The target is the HicB-like antitoxin of toxin-antitoxin system domain-containing protein from Limosilactobacillus.

Target sequence: MDLVTYPAVLTTTENEYRIEFPDLPAANVVDQDLERAQLRARIGLALMIADRLSHFEPVPQPGTVALPDLATNQQEIAVTTDLDQY

Starting nanobody, numbered sequentially along the chain: QVQLVESGGGLVQAGGSLRLSCAASGRTDSIYVMAWFRRAPGKEREFVAAIRWRLGGPYYTDSVKGRFTISRDHAKNTVSLQMNSLRPEDTAVYYCAAQIINQKTQRYTESWGQGTRVTVSA

Modelled complex:
């Protein structure tokens, strides 16, 4: 088990959930279903980090890029994923 | 903190074989990936092979596929590189490297060995 946790911003609109990683924008996801957005964020984060570390490519440390000021429809979340699971 | 020590380098004729070994010590439970890099005279360090410490298959640079095999031994905390069908172009100092994940801070660091010299004569 190799757990990593990255901060993200969850944006909620009428029919959409967006999870955005300031440190790793390539892992951003958008989905109409919250649970599916969260699952896709965990899987995408794990696959990207595992691939980059395995090739000795740069991976930003968690919290390197500051979170923006949050709007009323936004909240900070922590996305934890296991680099060994996917 | 993880320390890495390479061994097994030497002089060999083209077509021959060598087996390199890298012993890891310290916080070895924090190792995520072990790898071999090499530096030929006058060149920059280049990737050779990597293996995930727990799960995941090996990865190789194209020029060594089919000739080199990376393997790991958890009981000995070692990673090895079996180098077959050696060519003069494989002449380099070979370095062991590790990607390390601190489980308390969840931060990534690298550890590097001092290198072992491999010379392949024509």
């Amino acid at each position: 088990m190799d757990l990593v946790t990255y901060p993200a911003v969850l944006t909620t609109t009428e029919n959409e959930y967006r999870i955005e990683f300031p440190d790793l924008p390539a892992a951003n996801v958008v989905d109409q279903d919250l649970e599916r957005a969260q699952l896709r964020a965990r899987i995408g984060l794990a696959l990207m980090i595992a691939d980059r570390l395995s090739h000795f490519e740069p991976v930003p440390q968690p919290g390197t890029v500051a979170l923006p000021d949050l709007a009323t429809n936004q909240q900070e979340i922590a996305v934890t994923t296991d680099l060994d699971q996917y | 903190q993880v320390q890495l020590v390479e061994s097994g380098g030497g002089l060999v004729q083209a077509g021959g074989s060598l087996r390199l070994s890298c012993a890891a010590s310290g916080r070895t439970d924090s190792i995520y990936v072990m790898a071999w890099f090499r530096r030929a005279p006058g060149k920059e360090r280049e990737f050779v092979a990597a293996i995930r410490w727990r799960l995941g298959g090996p990865y190789y640079t194209d020029s060594v596929k089919g000739r080199f095999t990376i393997s790991r031994d958890h009981a000995k905390n070692t990673v090895s590189l079996q180098m077959n069908s050696l060519r003069p172009e494989d002449t380099a100092v070979y370095y062991c490297a590790a990607q390390i994940i601190n489980q308390k801070t969840q931060r990534y660091t690298e550890s590097w060995g001092q290198g072992t010299r491999v010379t392949v004569s024509a």

All structures and outcomes here come from comparing computed models, not from measurement.

## Step 1: CDR3

The binder is modified through A97I+Q99W+Q106D, and its predicted affinity falls sharply. In the starting design, our template until something improves on it, Ala97 and Gln99 lie against target Phe56, and Gln106 hydrogen-bonds to target Thr5. The variant has no reliable pose, so crowding of Phe56 by the larger side chains is only an inference.

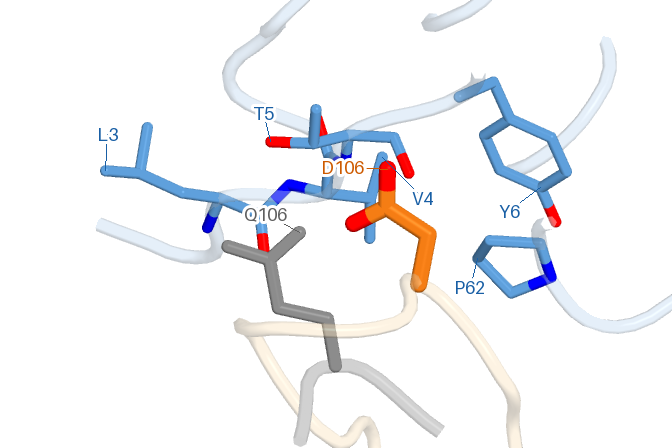
Q106D overlaid on the template pose near target Val4 and Thr5, with the old side chain gray, the new one orange and target residues blue. Here and below, any dashes link polar atoms that lie close in one sampled model; the text counts only contacts that most of the models share.

## Step 2: CDR2 and CDR3

One would expect R52Y+R107H+Y108N to bind far more weakly than the template. Binder Tyr108 normally covers target Val4, Tyr6, Ile49, Leu53 and Val59, while Arg52 bonds to the target's Leu83 backbone and Arg107 meets its Gln61. No convincing complex emerges, perhaps because small, polar asparagine suits that hydrophobic patch poorly.

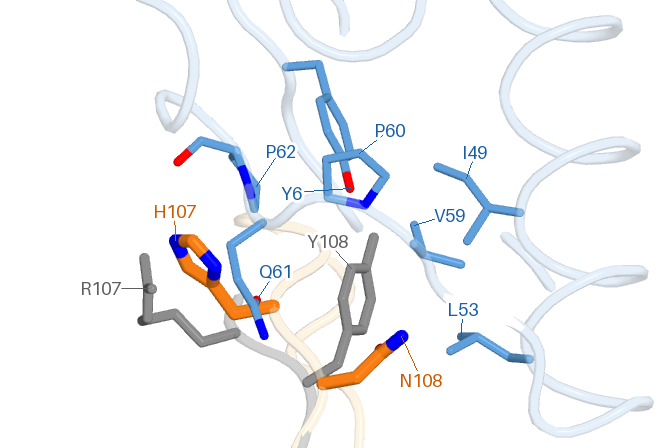
Y108N and R107H overlaid on the template pose near target Tyr6, Val59 and Gln61.

## Step 3: Positions 52 and 108

The R52Y+Y108F variant should bind much less tightly than the template. Phenylalanine keeps the ring but lacks the hydroxyl that bonds to target Tyr6, and tyrosine replaces the arginine that reaches target Leu83. With no dependable pose, the two losses cannot be separated.

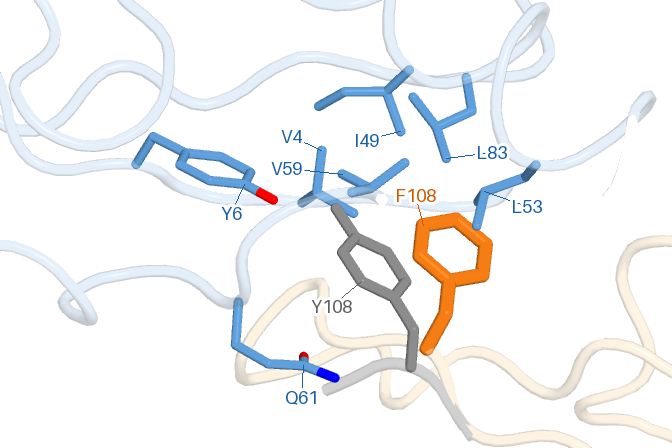
Y108F overlaid on the template pose near target Tyr6, Ile49 and Leu53.

## Step 4: Smaller side chains in CDR2

R52A+Y59S leaves the binder's modelled hold far looser than the template's. Alanine cannot reproduce arginine's hydrogen bond to target Leu83, and serine lacks the ring that rests on target His55. Either loss may explain why the variant cannot be placed reliably.

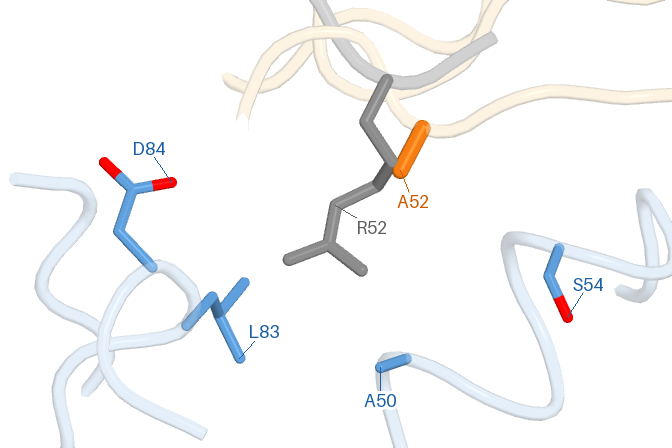
R52A beside target Ser54, Leu83 and Asp84.

## Step 5: All three loops

With Y32E+R54N+I101Y+Y108S, computed affinity drops steeply. The binder gives up two rings that contact target Leu53, the isoleucine beside target Asp2, and Arg54's salt bridges to target Asp2 and Asp84. The new pose is uncertain, but swapping positive charge for negative near these aspartates is plausibly unfavorable.

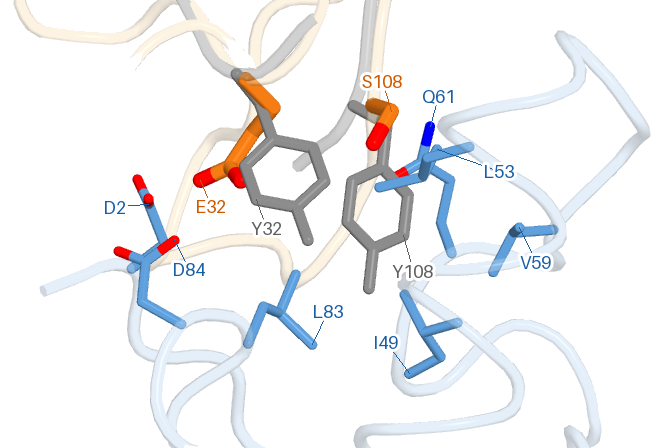
Y108S and Y32E overlaid on the template pose near target Asp2, Leu53 and Leu83.

## Step 6: Positions 55 and 99

One would expect L55R+Q99T to bind more tightly, and it becomes the template. Binder Leu55 only grazes target Asp84, whereas Arg55 hydrogen-bonds to the backbone of target Asp84 and Gln85. Binder Thr99 stays against target Phe56 but gives up glutamine's bond to target Leu53. A long, positive donor near an acidic residue is the likelier benefit, though neither mutation is tested alone.

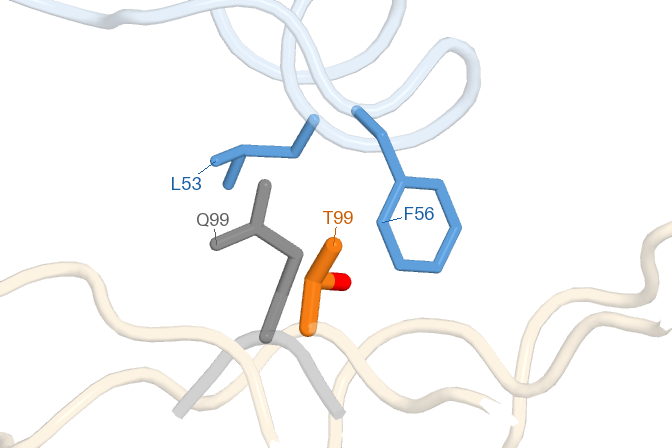
Q99T beside target Leu53 and Phe56.

## Step 7: Nonpolar replacements

The Y32I+I101F+Y108F variant should bind more tightly than the template, and it is carried forward. Ile32 keeps contact with target Leu53 but loses tyrosine's bond to target Leu83. Phe101 lies on target Leu3 and Val4, where isoleucine met Asp2 and Leu53. Phe108 trades the bond to target Tyr6 for a backbone bond to target Gln61.

Nonpolar packing apparently compensates for the missing hydroxyls. Y108F also appears in step 3, which casts suspicion on R52Y there, although the backgrounds differ.

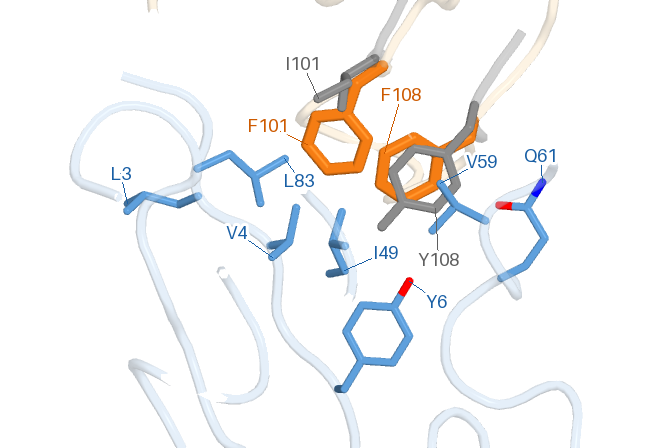
Y108F and I101F beside target Leu3, Val4, Tyr6 and Gln61.

## Step 8: Moving positive charge

A35K+R55G+R107L leaves the predicted grip much looser. Glycine removes the side chain lying along target Asp84, Gln85 and Tyr86, while the replaced Arg107 only brushes target Gln61. Lysine may be too long and charged for the spot where binder Ala35 meets target Phe56, but there is no trustworthy pose to confirm this.

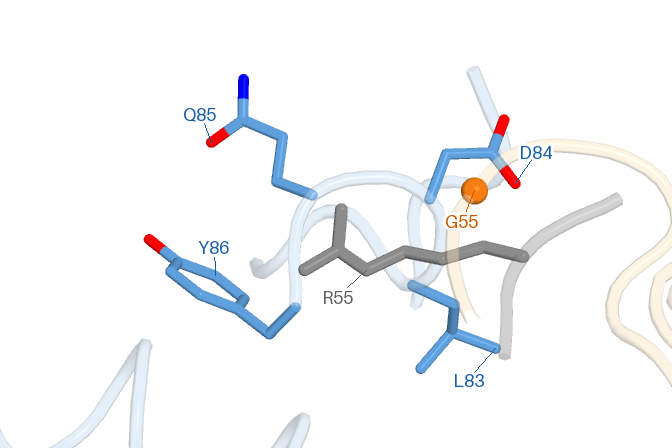
R55G beside target Asp84, Gln85 and Tyr86.

## Step 9: Positions 35, 54, 98 and 108

The binder is altered through A35K+R54F+A98P+F108L, and its modelled affinity falls heavily. Lysine again replaces the alanine beside target Phe56, phenylalanine cannot form salt bridges with target Asp2 and Asp84, and leucine removes the ring against target Val59. Proline may also distort CDR3. No clear binding mode remains to single out a cause.

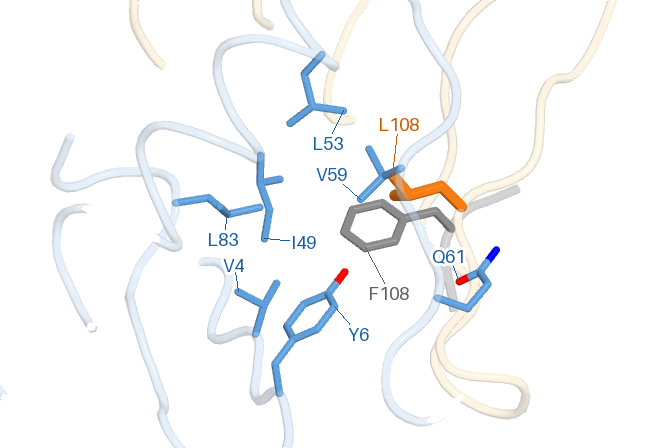
F108L overlaid on the template pose near target Val59, Gln61 and Leu83.

## Step 10: Positions 52, 59, 98 and 103

One would expect R52Y+Y59N+A98S+Q103W to bind far more weakly than the template. Tyr52 bonds to the target backbone at Ala50 instead of Leu83, and Asn59 bonds to target Ser54 but loses tyrosine's contact with target His55. Binder Ser98 and Trp103 engage little, and binder Phe101 and Gln106 lose contacts with target Leu3. New hydrogen bonds need not make a better interface.

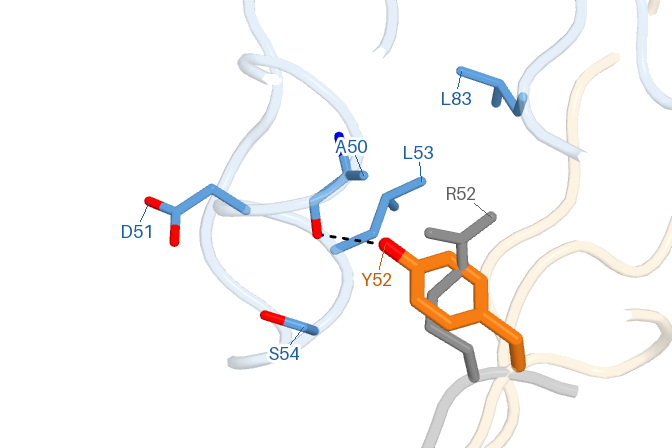
R52Y beside target Ala50, Leu53 and Leu83.

## Step 11: Removing two arginines

The R52L+R55S+Y59N+T99D variant should bind much less tightly than the template. Two arginines that contact the target around Leu83 and Asp84 disappear, as does the ring on its His55, and an acid replaces the threonine touching its Leu53. The pose is unresolved, but poorer charge complementarity is a reasonable guess.

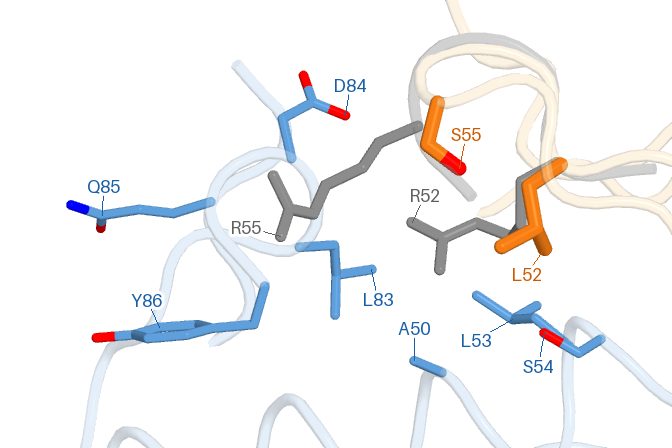
R52L and R55S overlaid on the template pose near target Leu53, Leu83 and Asp84.

## Step 12: Positions 55, 106 and 110

R55Y+Q106N+E110P leaves the computed hold about as it was, and the template stays. Tyr55 retains only target Asp84, Asn106 keeps the backbone bond to target Thr5 but not Leu3, and Pro110 lets go of target Phe56. Gains elsewhere, including binder Phe108 against target Val4, may offset these losses.

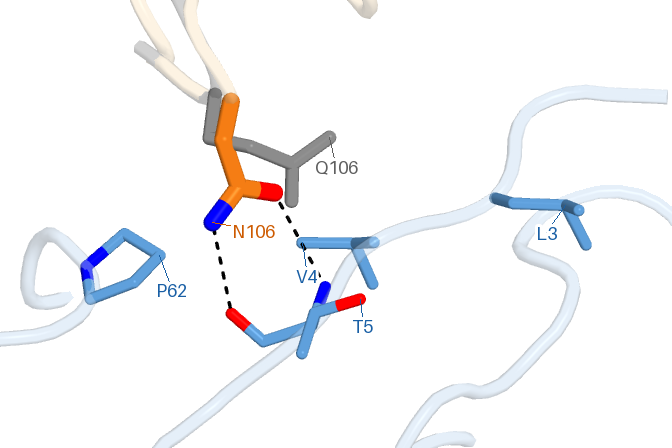
Q106N beside target Leu3, Thr5 and Pro62.

## Step 13: Positions 55 and 98

With R55K+A98E, predicted affinity holds roughly steady, so neither mutation is kept. Lys55 exchanges arginine's broader packing for a backbone bond to target Asp84, and Glu98, like alanine, scarcely reaches target Phe56. Together with step 12, this suggests that binder position 55 accepts several large side chains.

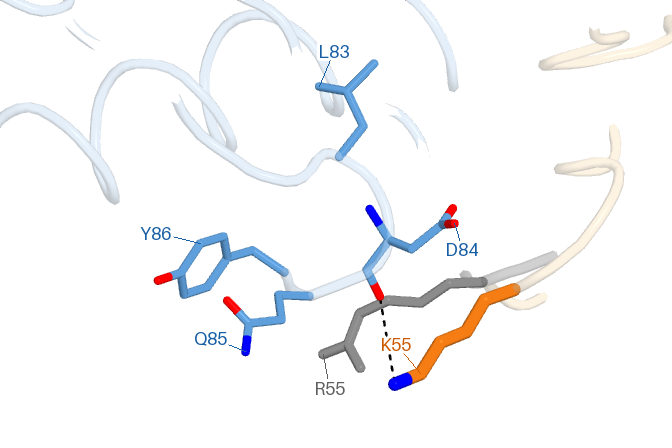
R55K beside target Asp84, Gln85 and Tyr86.

## Step 14: Positions 53, 100, 106 and 107

One would expect W53F+I100D+Q106G+R107K to bind more tightly, and it becomes the template. Gly106 gives up glutamine's bonds to target Leu3 and Thr5. However, Lys107 settles against target Gln61, which arginine only skimmed, and bonds to the backbone of target Pro62. Glycine's flexibility may let the loop reseat.

Binder Phe53 and Asp100, like their predecessors, make no lasting contact, so any contribution is probably indirect. Binder Arg52 leaves target Leu83 and now pairs with target Asp2 and Asp84.

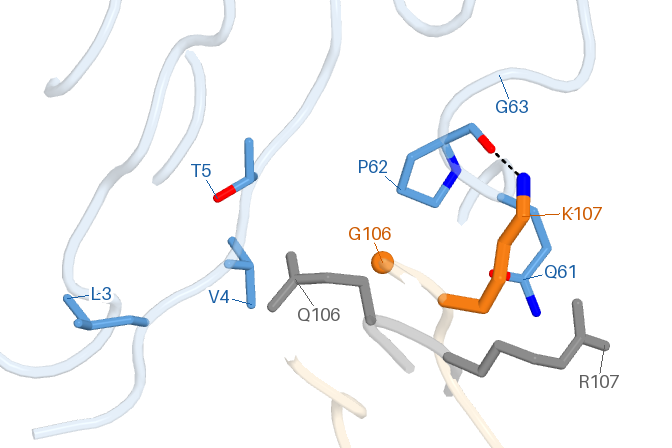
Q106G and R107K beside target Thr5, Gln61 and Pro62.

## Step 15: CDR1 and CDR2

The I31E+I32T+R55Y variant should bind far less tightly than the template. Glu31 brings negative charge near target Asp2, and Thr32 offers less nonpolar surface to target Leu83. Since R55Y is tolerated in step 12, the CDR1 pair is the likelier cause, though the pose is too uncertain to tell.

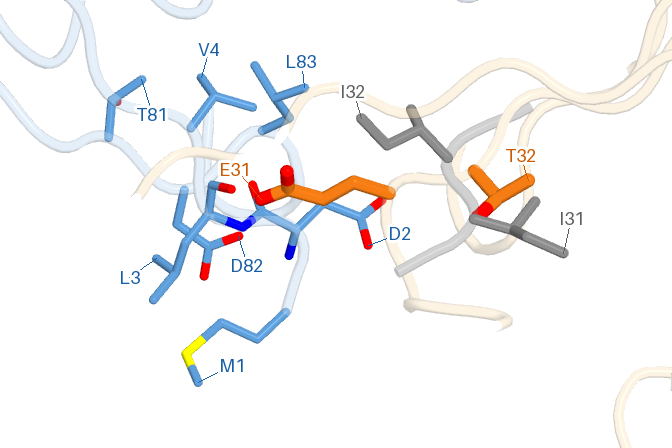
I31E and I32T overlaid on the template pose near target Asp2 and Leu83.

## Step 16: Positions 32, 55 and 107

I32F+R55L+K107T leaves the expected hold much looser. Threonine is probably too short to copy lysine's bond to target Pro62, phenylalanine adds bulk by target Leu83, and leucine removes a positive charge near target Asp84. No credible complex shows which matters most.

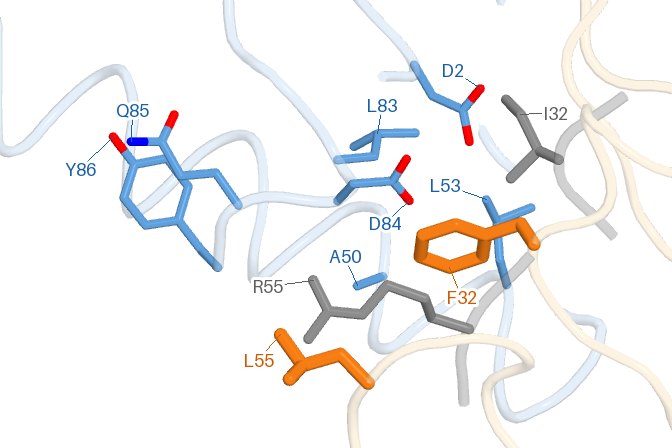
I32F and R55L beside target Asp2, Leu83 and Asp84.

## Step 17: The CDR3 rings

The binder is modified through F101V+F108Y, and its predicted affinity falls sharply. Phe101 spans target Val4, Thr5 and Pro62, whereas valine merely grazes target Leu3. Tyr108 keeps most of phenylalanine's contacts and restores the bond to target Tyr6, so losing the ring at 101 looks like the larger cost.

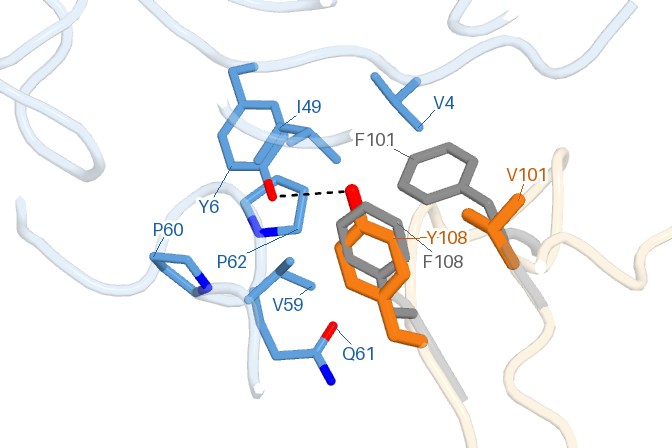
F108Y and F101V beside target Val4, Tyr6 and Pro62.

## Step 18: Positions 32, 52, 99 and 101

One would expect I32F+R52H+T99A+F101V to bind far more weakly than the template. Histidine, shorter and mostly neutral, is unlikely to keep arginine's salt bridges to target Asp2 and Asp84, and the ring on target Val4 is again removed. Binder Thr99 has little contact to lose. Without a settled pose, these remain inferences.

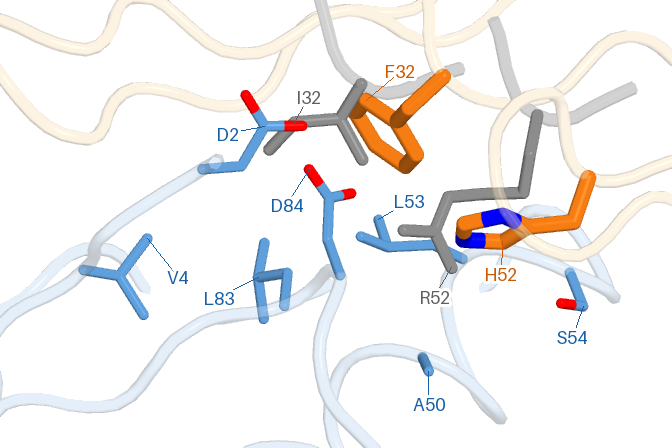
R52H and I32F beside target Asp2, Ser54 and Asp84.

## Step 19: CDR1 and CDR3

The I32F+V33A+F101V+K107S variant should bind much less tightly than the template. Phe32 gains contact with target Ala50 and Leu53, but the shortened side chains all retreat: Ala33 from target Leu53, Ser54 and Phe56, Val101 from target Thr5 and Pro62, and Ser107 from target Gln61 and Pro62. One added ring apparently cannot repay so much lost packing.

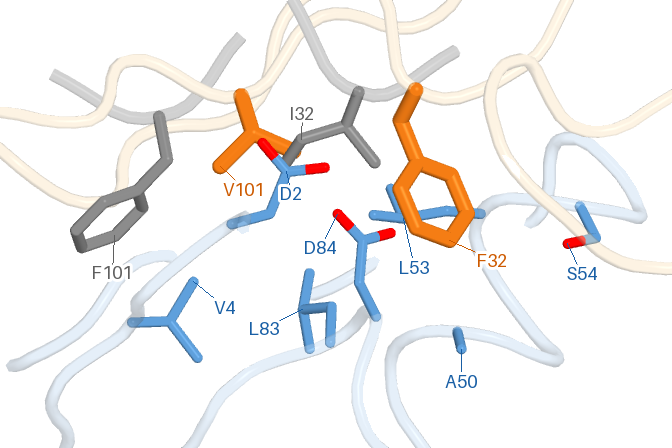
I32F and F101V beside target Val4, Ala50, Leu53 and Leu83.

## What the target wants

The best design is the step 14 template, predicted to bind far more tightly than the start. It carries Y32I+W53F+L55R+Q99T+I100D+I101F+Q106G+R107K+Y108F.

Final sequence: QVQLVESGGGLVQAGGSLRLSCAASGRTDSIIVMAWFRRAPGKEREFVAAIRFRRGGPYYTDSVKGRFTISRDHAKNTVSLQMNSLRPEDTAVYYCAATDFNQKTGKFTESWGQGTRVTVSA

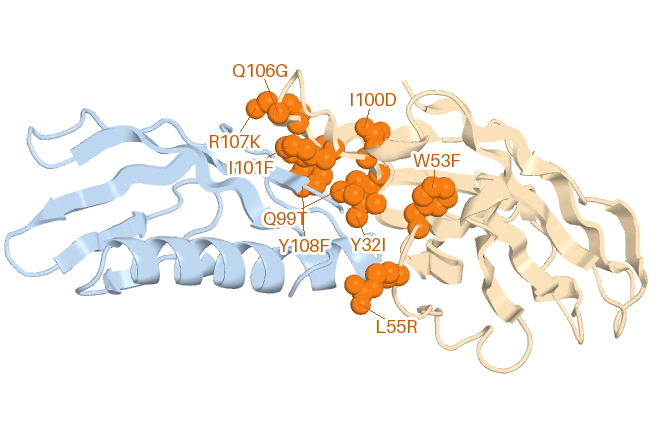
The final complex, with the target pale blue, the binder pale orange and the mutated side chains as orange spheres.

The predictions favor aromatic rings at binder positions 101 and 108, covering the largely nonpolar target surface of Val4, Tyr6, Leu53, Val59 and Pro62. Beside them, they favor flexible Gly106 paired with Lys107, which reaches the target backbone. Target Phe56 is best surrounded by the binder's compact Val33, Ala35 and Ala97 and its framework Phe37, while binder Ile32 covers target Leu83 and binder Tyr59 rests on target His55. The target's Asp2 and Asp84 call for positive partners, supplied by binder Arg52 and Arg54; position 55 is more permissive.

The predictions disfavor replacing binder Arg52, shrinking the rings at 59, 101 or 108, putting bulky residues at 35 or 97, and placing acids at 31 or 32. Because every step combines mutations, these preferences are inferred from patterns across variants.